Q: A phenylalanine sits midway along a target strand, with hydrophobic residues on one side and two glutamates on the other. The target is a GIY-YIG domain-containing protein from the Bacteroidota/Chlorobiota group, and the binder is a nanobody.

Target sequence: MTKFFTYILFSAKHNKHYFGHTSNLQKRISDHNSGLSTFTKKYLPWELIYFEEFDSRAEAMKREKFFKSYLGYKWLKQNKII

Starting nanobody: QLQLVESGGGLVQAGGSMRLSCAASGFIRYQWMGWHRQAPGKQRELVAKIQIDRIDYDDSVKGRFTISRDNTKNTVYLQMNSLKVEDTAVYYCAAKGFVRVTLKEYWGQGTQVTVSS

Backbone model:
Amino acid sequence: MTKFFTYILFSAKHNKHYFGHTSNLQKRISDHNSGLSTFTKKYLPWELIYFEEFDSRAEAMKREKFFKSYLGYKWLKQNKII
Amino acid sequence: QLQLVESGGGLVQAGGSMRLSCAASGFIRYQWMGWHRQAPGKQRELVAKIQIDRIDYDDSVKGRFTISRDNTKNTVYLQMNSLKVEDTAVYYCAAKGFVRVTLKEYWGQGTQVTVSS
Repeated sequence: MTKFFTYILFSAKHNKHYFGHTSNLQKRISDHNSGLSTFTKKYLPWELIYFEEFDSRAEAMKREKFFKSYLGYKWLKQNKII
Repeated sequence: QLQLVESGGGLVQAGGSMRLSCAASGFIRYQWMGWHRQAPGKQRELVAKIQIDRIDYDDSVKGRFTISRDNTKNTVYLQMNSLKVEDTAVYYCAAKGFVRVTLKEYWGQGTQVTVSS
């Protein structure tokens, strides 16, 4: 069964967080750190700091939107993820 | 390096209860911890995992097993109630954590749980 992931990257050098979802977590992170994404290559290097697994892409997308919201930010801070 | 040490296994009669503990030593970056089990001749299967406030159980143990975590002791627990002979297996503690950009999976040595009829 295909798994989907919601993930958070942190660039300590640039003090930036990046939120995404993917069906292949290791490949996606490798692509980011190899400069294959136009947006994220500006802030290399990236560290994976958190992820969650889901059975559907829709769930992973919804969780990503949650993390990008005010309530998601509070949840992430309260749990010391960010 | 993260090291996982299981305790609490042994022999118990069907219908009985048992509590497993898994203490993690070393660095853990906020990810999940949990339990897998492997019966003789079977593949290792997930029993339960916990990630922050998210908990997942295998259907075969739901309602009978409870996973919990004490972050101050870096320890995860598995309370096993209403044990059945089919719960007989080696139980492995597992964790996933980060070392820089790399996600790593860690396993304990396993603890035998034997349920007799």

How do they meet?

A: That phenylalanine is target F51, and the binder's CDR2 and CDR3 loops meet along its strand, while CDR1 reaches the target's C-terminal end. Every structure and binding effect here is inferred by computation, not measured. Numbering runs sequentially along each chain, without an antibody scheme, and each variant is compared with the parent sequence, the best design up to that point.

Q: What happens with R100S and L103N together in CDR3?

A: Binder R100 grazes target E47, and binder L103 rests against target F51. Predicted affinity is lower. The variant has no reliable pose, so its contacts are unknown. Placing a polar amide beside an aromatic ring may be the cost, but the two swaps cannot be separated.

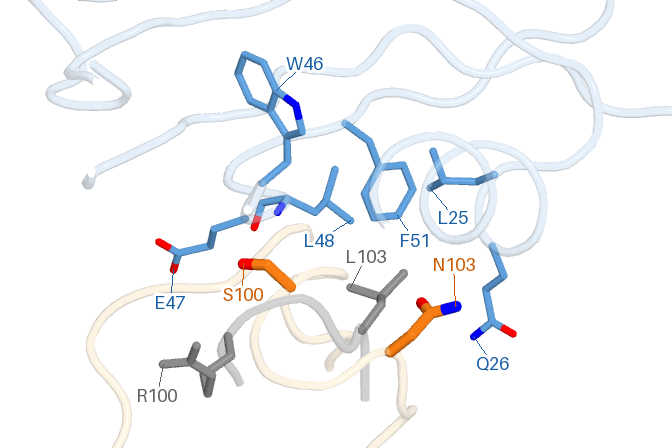
R100S and L103N laid onto the earlier pose near target Q26, E47 and F51, with old side chains gray, new ones orange and target residues blue. These views use one predicted model apiece and draw its polar contacts as dashes; some don't hold up in repeat predictions, and the text doesn't count them.

Q: And R100N alone?

A: This removes the arginine that brushes target E47. The swap is predicted to be harmless, with no real gain, so the parent sequence stays. The asparagine finds no lasting partner, suggesting that this position contributes little.

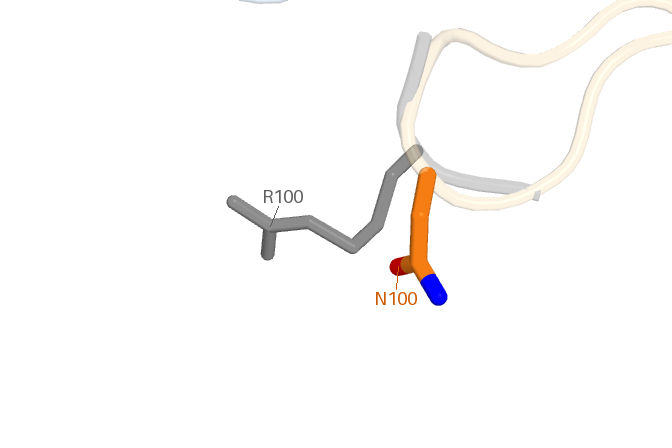
R100N, with the old binder laid onto the new pose and no target residue near enough to draw.

Q: What about its neighbor, with V101N?

A: The valine only skims target I29, N33, W46 and E47. Predicted affinity rises sharply, and V101N enters the parent sequence. Binder N101 packs against target I29 and hydrogen-bonds to the backbone of target W46 and L48. The backbones of binder N101 and L103 also bond to target Q26, and binder I52 reaches target I81. An amide can satisfy exposed backbone groups as valine's side chain cannot, which probably anchors the loop.

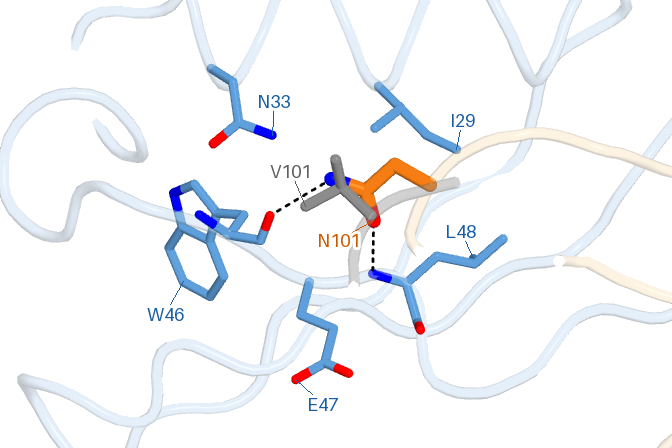
V101N among target I29, N33, W46, E47 and L48.

Q: How does F98I fare?

A: Binder F98, in CDR3, lies along target strand residues L48, I49, Y50 and F51. Predicted affinity is essentially unchanged, and the swap is not carried forward. Isoleucine covers the same stretch, so an aromatic ring appears unnecessary.

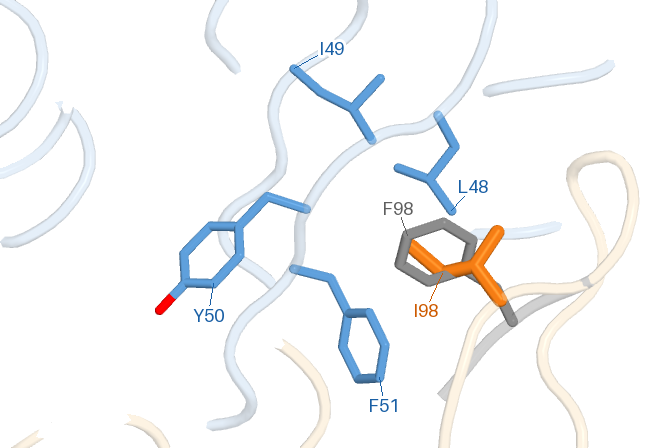
F98I beside target L48, I49, Y50 and F51.

Q: What does D53E do in CDR2?

A: Binder D53 leans on target W75 and hydrogen-bonds to it. The swap is predicted to be very damaging. Glutamate keeps both interactions, but binder F98 trades target I49 and Y50 for L25, which binder L103 releases. The extra methylene may nudge the whole binder out of place, since the local contacts do not explain the loss.

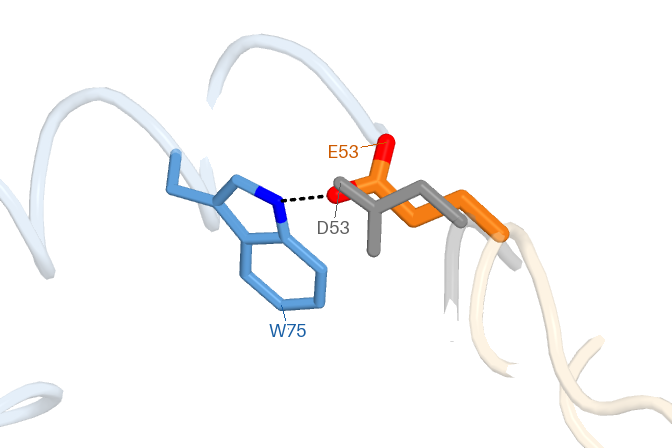
D53E next to target W75.

Q: And N101I?

A: Binder N101 bonds to target Q26 and the backbone of W46 and L48, and touches I29. Predicted affinity falls steeply. Isoleucine retains only the I29 contact, while binder L103 loses target L25 and Q26. Like valine, it has no side-chain hydrogen-bonding group, which supports the idea that this spot calls for polar chemistry.

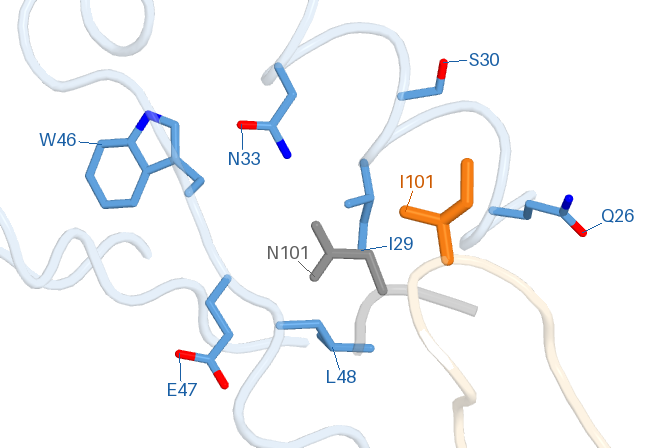
N101I near target Q26, I29, W46 and L48.

Q: What comes of L103W?

A: In the parent sequence, binder L103 sits against target L25 and F51, with its backbone bonded to target Q26. Predicted affinity is much lower with tryptophan. It keeps only F51, and the salt bridge from binder K96 to target E53 also disappears. The indole is probably too bulky to settle between helix and strand.

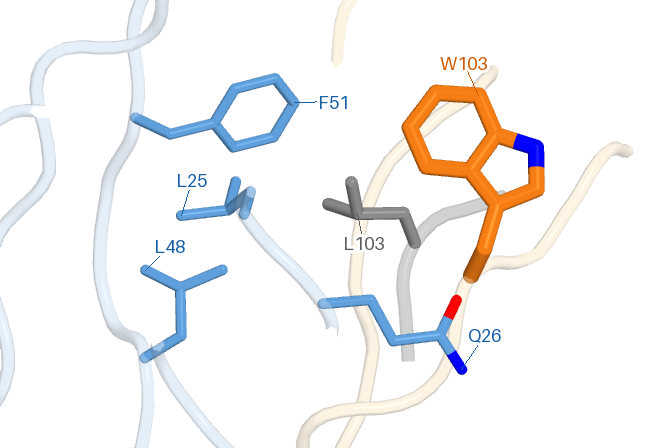
L103W with target L25, Q26, L48 and F51.

Q: Suppose Y30N in CDR1 is paired with K96L in CDR3?

A: Binder Y30 contacts target Y50, K80 and I81 and bonds to the K80 backbone, while binder K96 pairs with target E53. The combination is predicted to be very harmful. Binder N30 touches target Y50 and bonds to the I49 backbone, and binder L96 meets target F51. Nearby, binder F98 slides toward the target helix. Losing either the grip on the C-terminus or the salt bridge could be responsible.

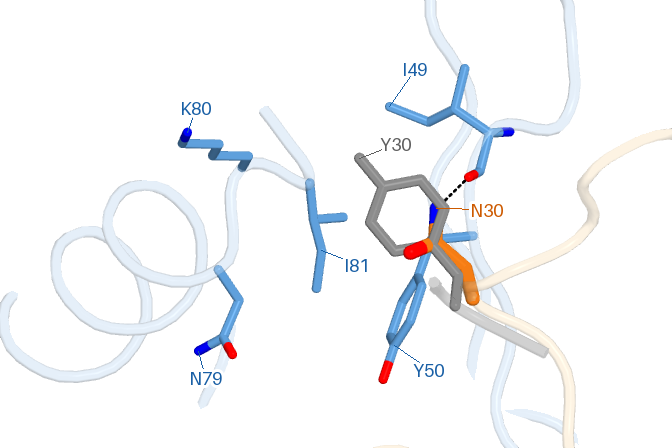
Y30N near target I49, Y50, N79, K80 and I81.

Q: What about a charge at binder position 98, with F98R?

A: The phenylalanine spans target L48 through F51. Predicted affinity falls. Arginine forms a salt bridge with target E47 and bonds to the backbone of L48 and I49, but leaves Y50 and F51. The new polar contacts apparently fail to repay the lost packing against those aromatic residues.

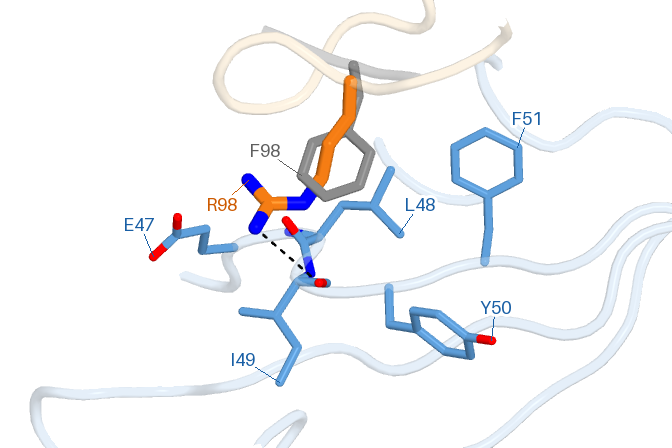
F98R along target E47 through F51.

Q: And R54K with R100S?

A: Binder R54, in CDR2, forms a salt bridge with target E52 and lies against F54, close to the like charge of target R63. Binder R100 has no stable partner. Predicted affinity is far lower, and no dependable pose emerges. Because position 100 tolerates asparagine, suspicion falls on lysine, which keeps the charge but lacks arginine's flat guanidinium group. Still, R100S appears in both variants without a reliable pose and cannot be cleared.

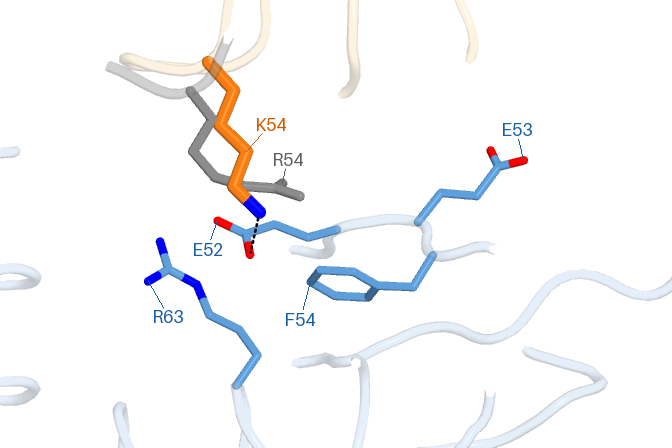
R54K near target E52, E53, F54 and R63.

Q: How do F98L and N101Q work together?

A: Binder F98 covers target L48 through F51, and binder N101 holds target Q26, I29, W46 and L48. This pair is predicted to be strongly damaging. Leucine keeps only target L48 and F51. Glutamine bonds to the L48 backbone and touches target E47, but loses the other partners. Its longer reach may misplace the amide, though either swap could account for the result.

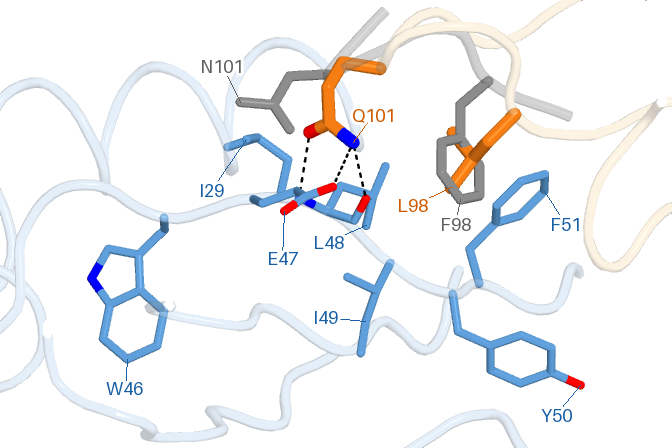
F98L and N101Q with target I29 and W46 through F51.

Q: What does F98L do by itself?

A: It replaces the same ring on target L48 through F51, with binder N101 intact. Predicted affinity again falls a long way. Leucine keeps target L48, I49 and F51 but misses Y50, which isoleucine reaches, so side-chain shape probably matters. The contacts do not explain why leucine fares worse than arginine. This result also leaves the effect of N101Q unresolved.

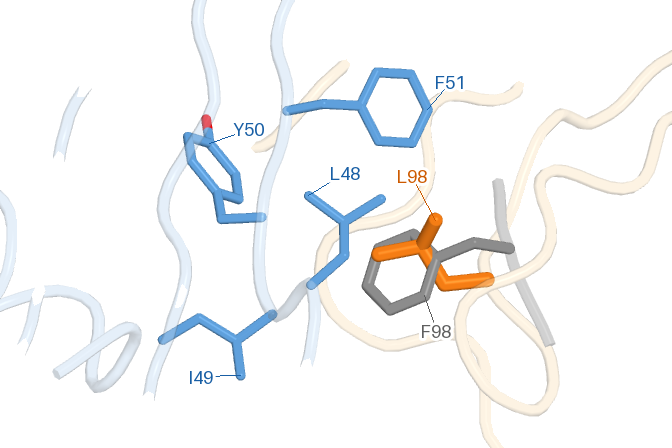
F98L against target L48, I49, Y50 and F51.

Q: What about W32L with T102L?

A: Binder W32, in CDR1, hardly reaches target E53, and binder T102, in CDR3, just brushes target Q26. Predicted affinity is higher, and both swaps join the parent sequence. Binder L32 now packs against E53, while L102 still only grazes Q26. A smaller side chain may fit better at position 32, but neither swap is tested alone.

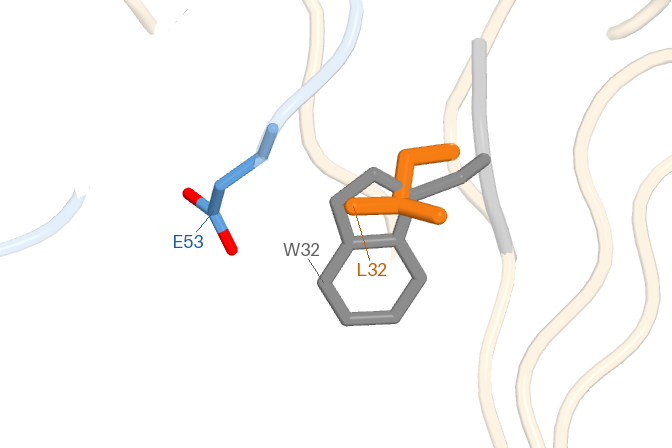
W32L beside target E53.

Q: And K96Q with L103P?

A: Binder K96 lies against target F51 and E53, forming a salt bridge with the latter. Binder L103 contacts target L25, Q26 and F51, with a backbone bond to Q26. Together the swaps are predicted to be highly harmful. Glutamine reduces the salt bridge to a hydrogen bond. Proline, which has no backbone NH, loses the Q26 bond along with the F51 contact. Binder L32 also leaves target E53. Either swap might drive the loss.

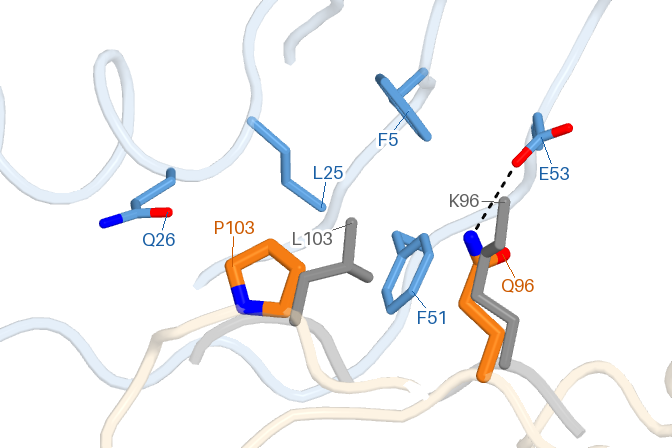
K96Q and L103P among target F5, L25, Q26, F51 and E53.

Q: How does R54Y turn out?

A: The arginine engages target E52 and F54 despite the nearby target R63. Predicted affinity is much lower with tyrosine, which merely skims target E59. The salt bridge and packing seem to be worth far more than relief from the neighboring positive charge.

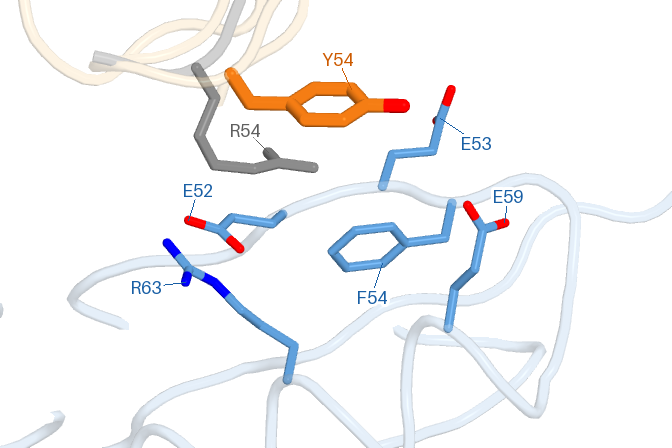
R54Y near target E52, F54, E59 and R63.

Q: What does Q51W do in that loop?

A: Binder Q51 hydrogen-bonds to the backbone of target F51 and touches Y50 and E52. The swap is predicted to be severely damaging. Tryptophan rests on target E52 and E53 without that bond. Binder D53 gains a salt bridge to target R63 but approaches the like-charged E52, and binder R54 loses its packing on E52. The large ring likely both removes an anchor and displaces its neighbors.

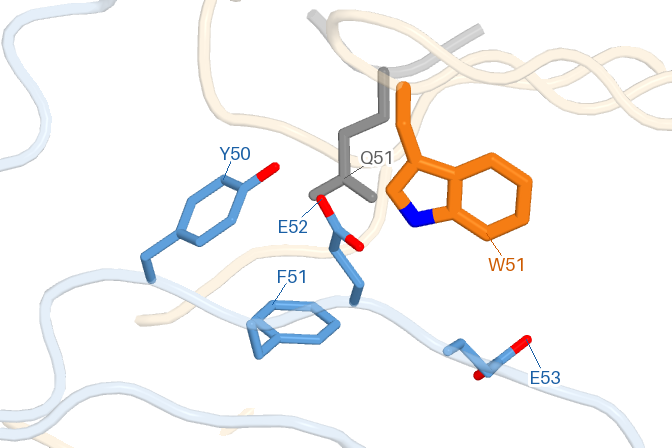
Q51W along target Y50, F51, E52 and E53.

Q: What about F98I in the current parent sequence?

A: Binder F98 still spans target L48 through F51, now with binder L32 and L102 present. This time the swap is predicted to be advantageous, and it is kept. Isoleucine holds the same partners, while some contacts lapse elsewhere, including the bond from binder N101 to target Q26. The contacts do not explain the gain, but the earlier neutral result suggests that it depends on one or both leucines.

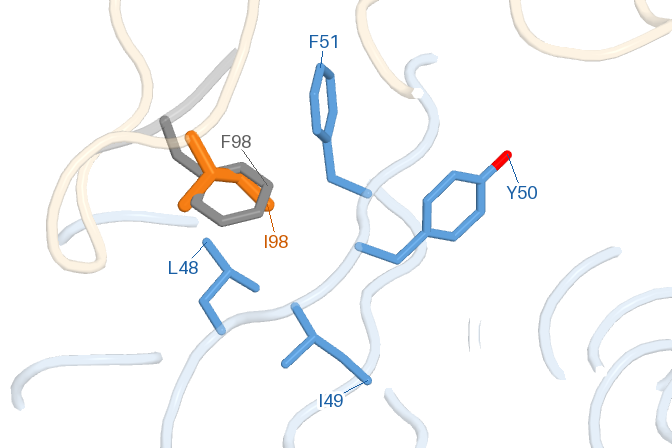
F98I alongside target L48, I49, Y50 and F51.

Q: And L32F?

A: Binder L32 sits against target E53. Predicted affinity falls sharply, so leucine stays. Phenylalanine makes no persistent target contact, and binder L103 loses target F5. Since tryptophan also scarcely engages here, aromatic rings seem to fit this spot poorly.

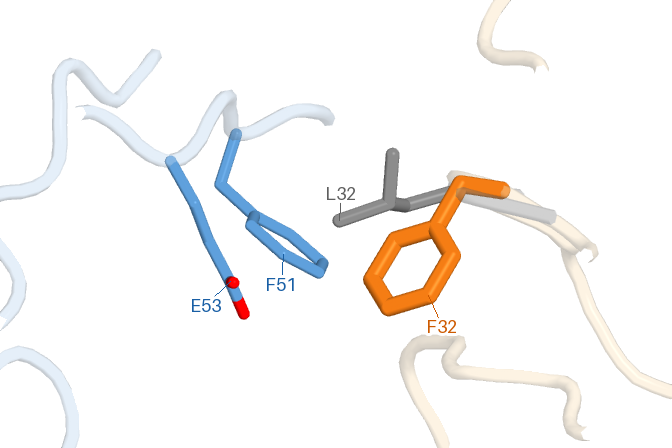
L32F near target F51 and E53.

Q: Which design is best overall?

A: It carries W32L, F98I, V101N and T102L. Its predicted affinity is far higher than that of the starting nanobody, and its interface is modelled with confidence.

Its sequence: QLQLVESGGGLVQAGGSMRLSCAASGFIRYQLMGWHRQAPGKQRELVAKIQIDRIDYDDSVKGRFTISRDNTKNTVYLQMNSLKVEDTAVYYCAAKGIVRNLLKEYWGQGTQVTVSS

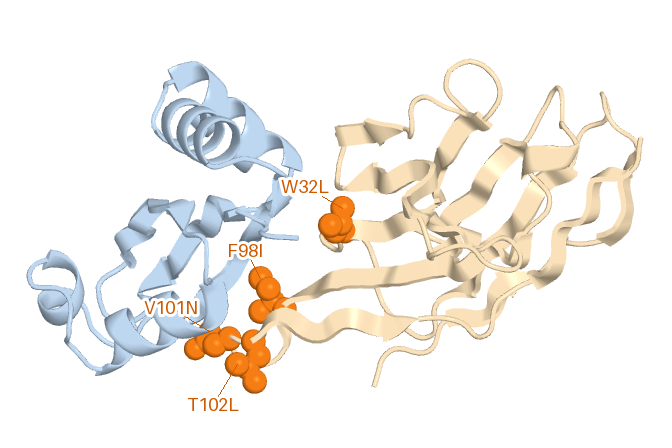
The final complex, with the target pale blue, the binder pale orange and side chains that differ from the start as orange spheres.

Q: What does this target want from a binder?

A: The predictions favor hydrogen bonds to the target backbone, surrounded by closely fitted hydrophobic side chains. Binder N101 bonds to target W46 and L48, and binder Q51 to target F51. Binder I98 covers the strand from L48 to F51, binder L103 fits among target F5, L25 and F51, and leucines at binder positions 32 and 102 are favored as a pair.

The target's glutamates suit positive partners, with binder R54 at target E52 and binder K96 at target E53. Binder Y30 and I52 hold the C-terminal region, and the short binder D53 meets target W75. Binder position 100 appears to carry little.

The predictions argue against aromatic rings at binder positions 32 and 54, tryptophan at 51 or 103, a hydrophobic residue at 101 and arginine at 98. They also disfavor the seemingly conservative D53E and F98L, so length and branching deserve as much attention as chemical class.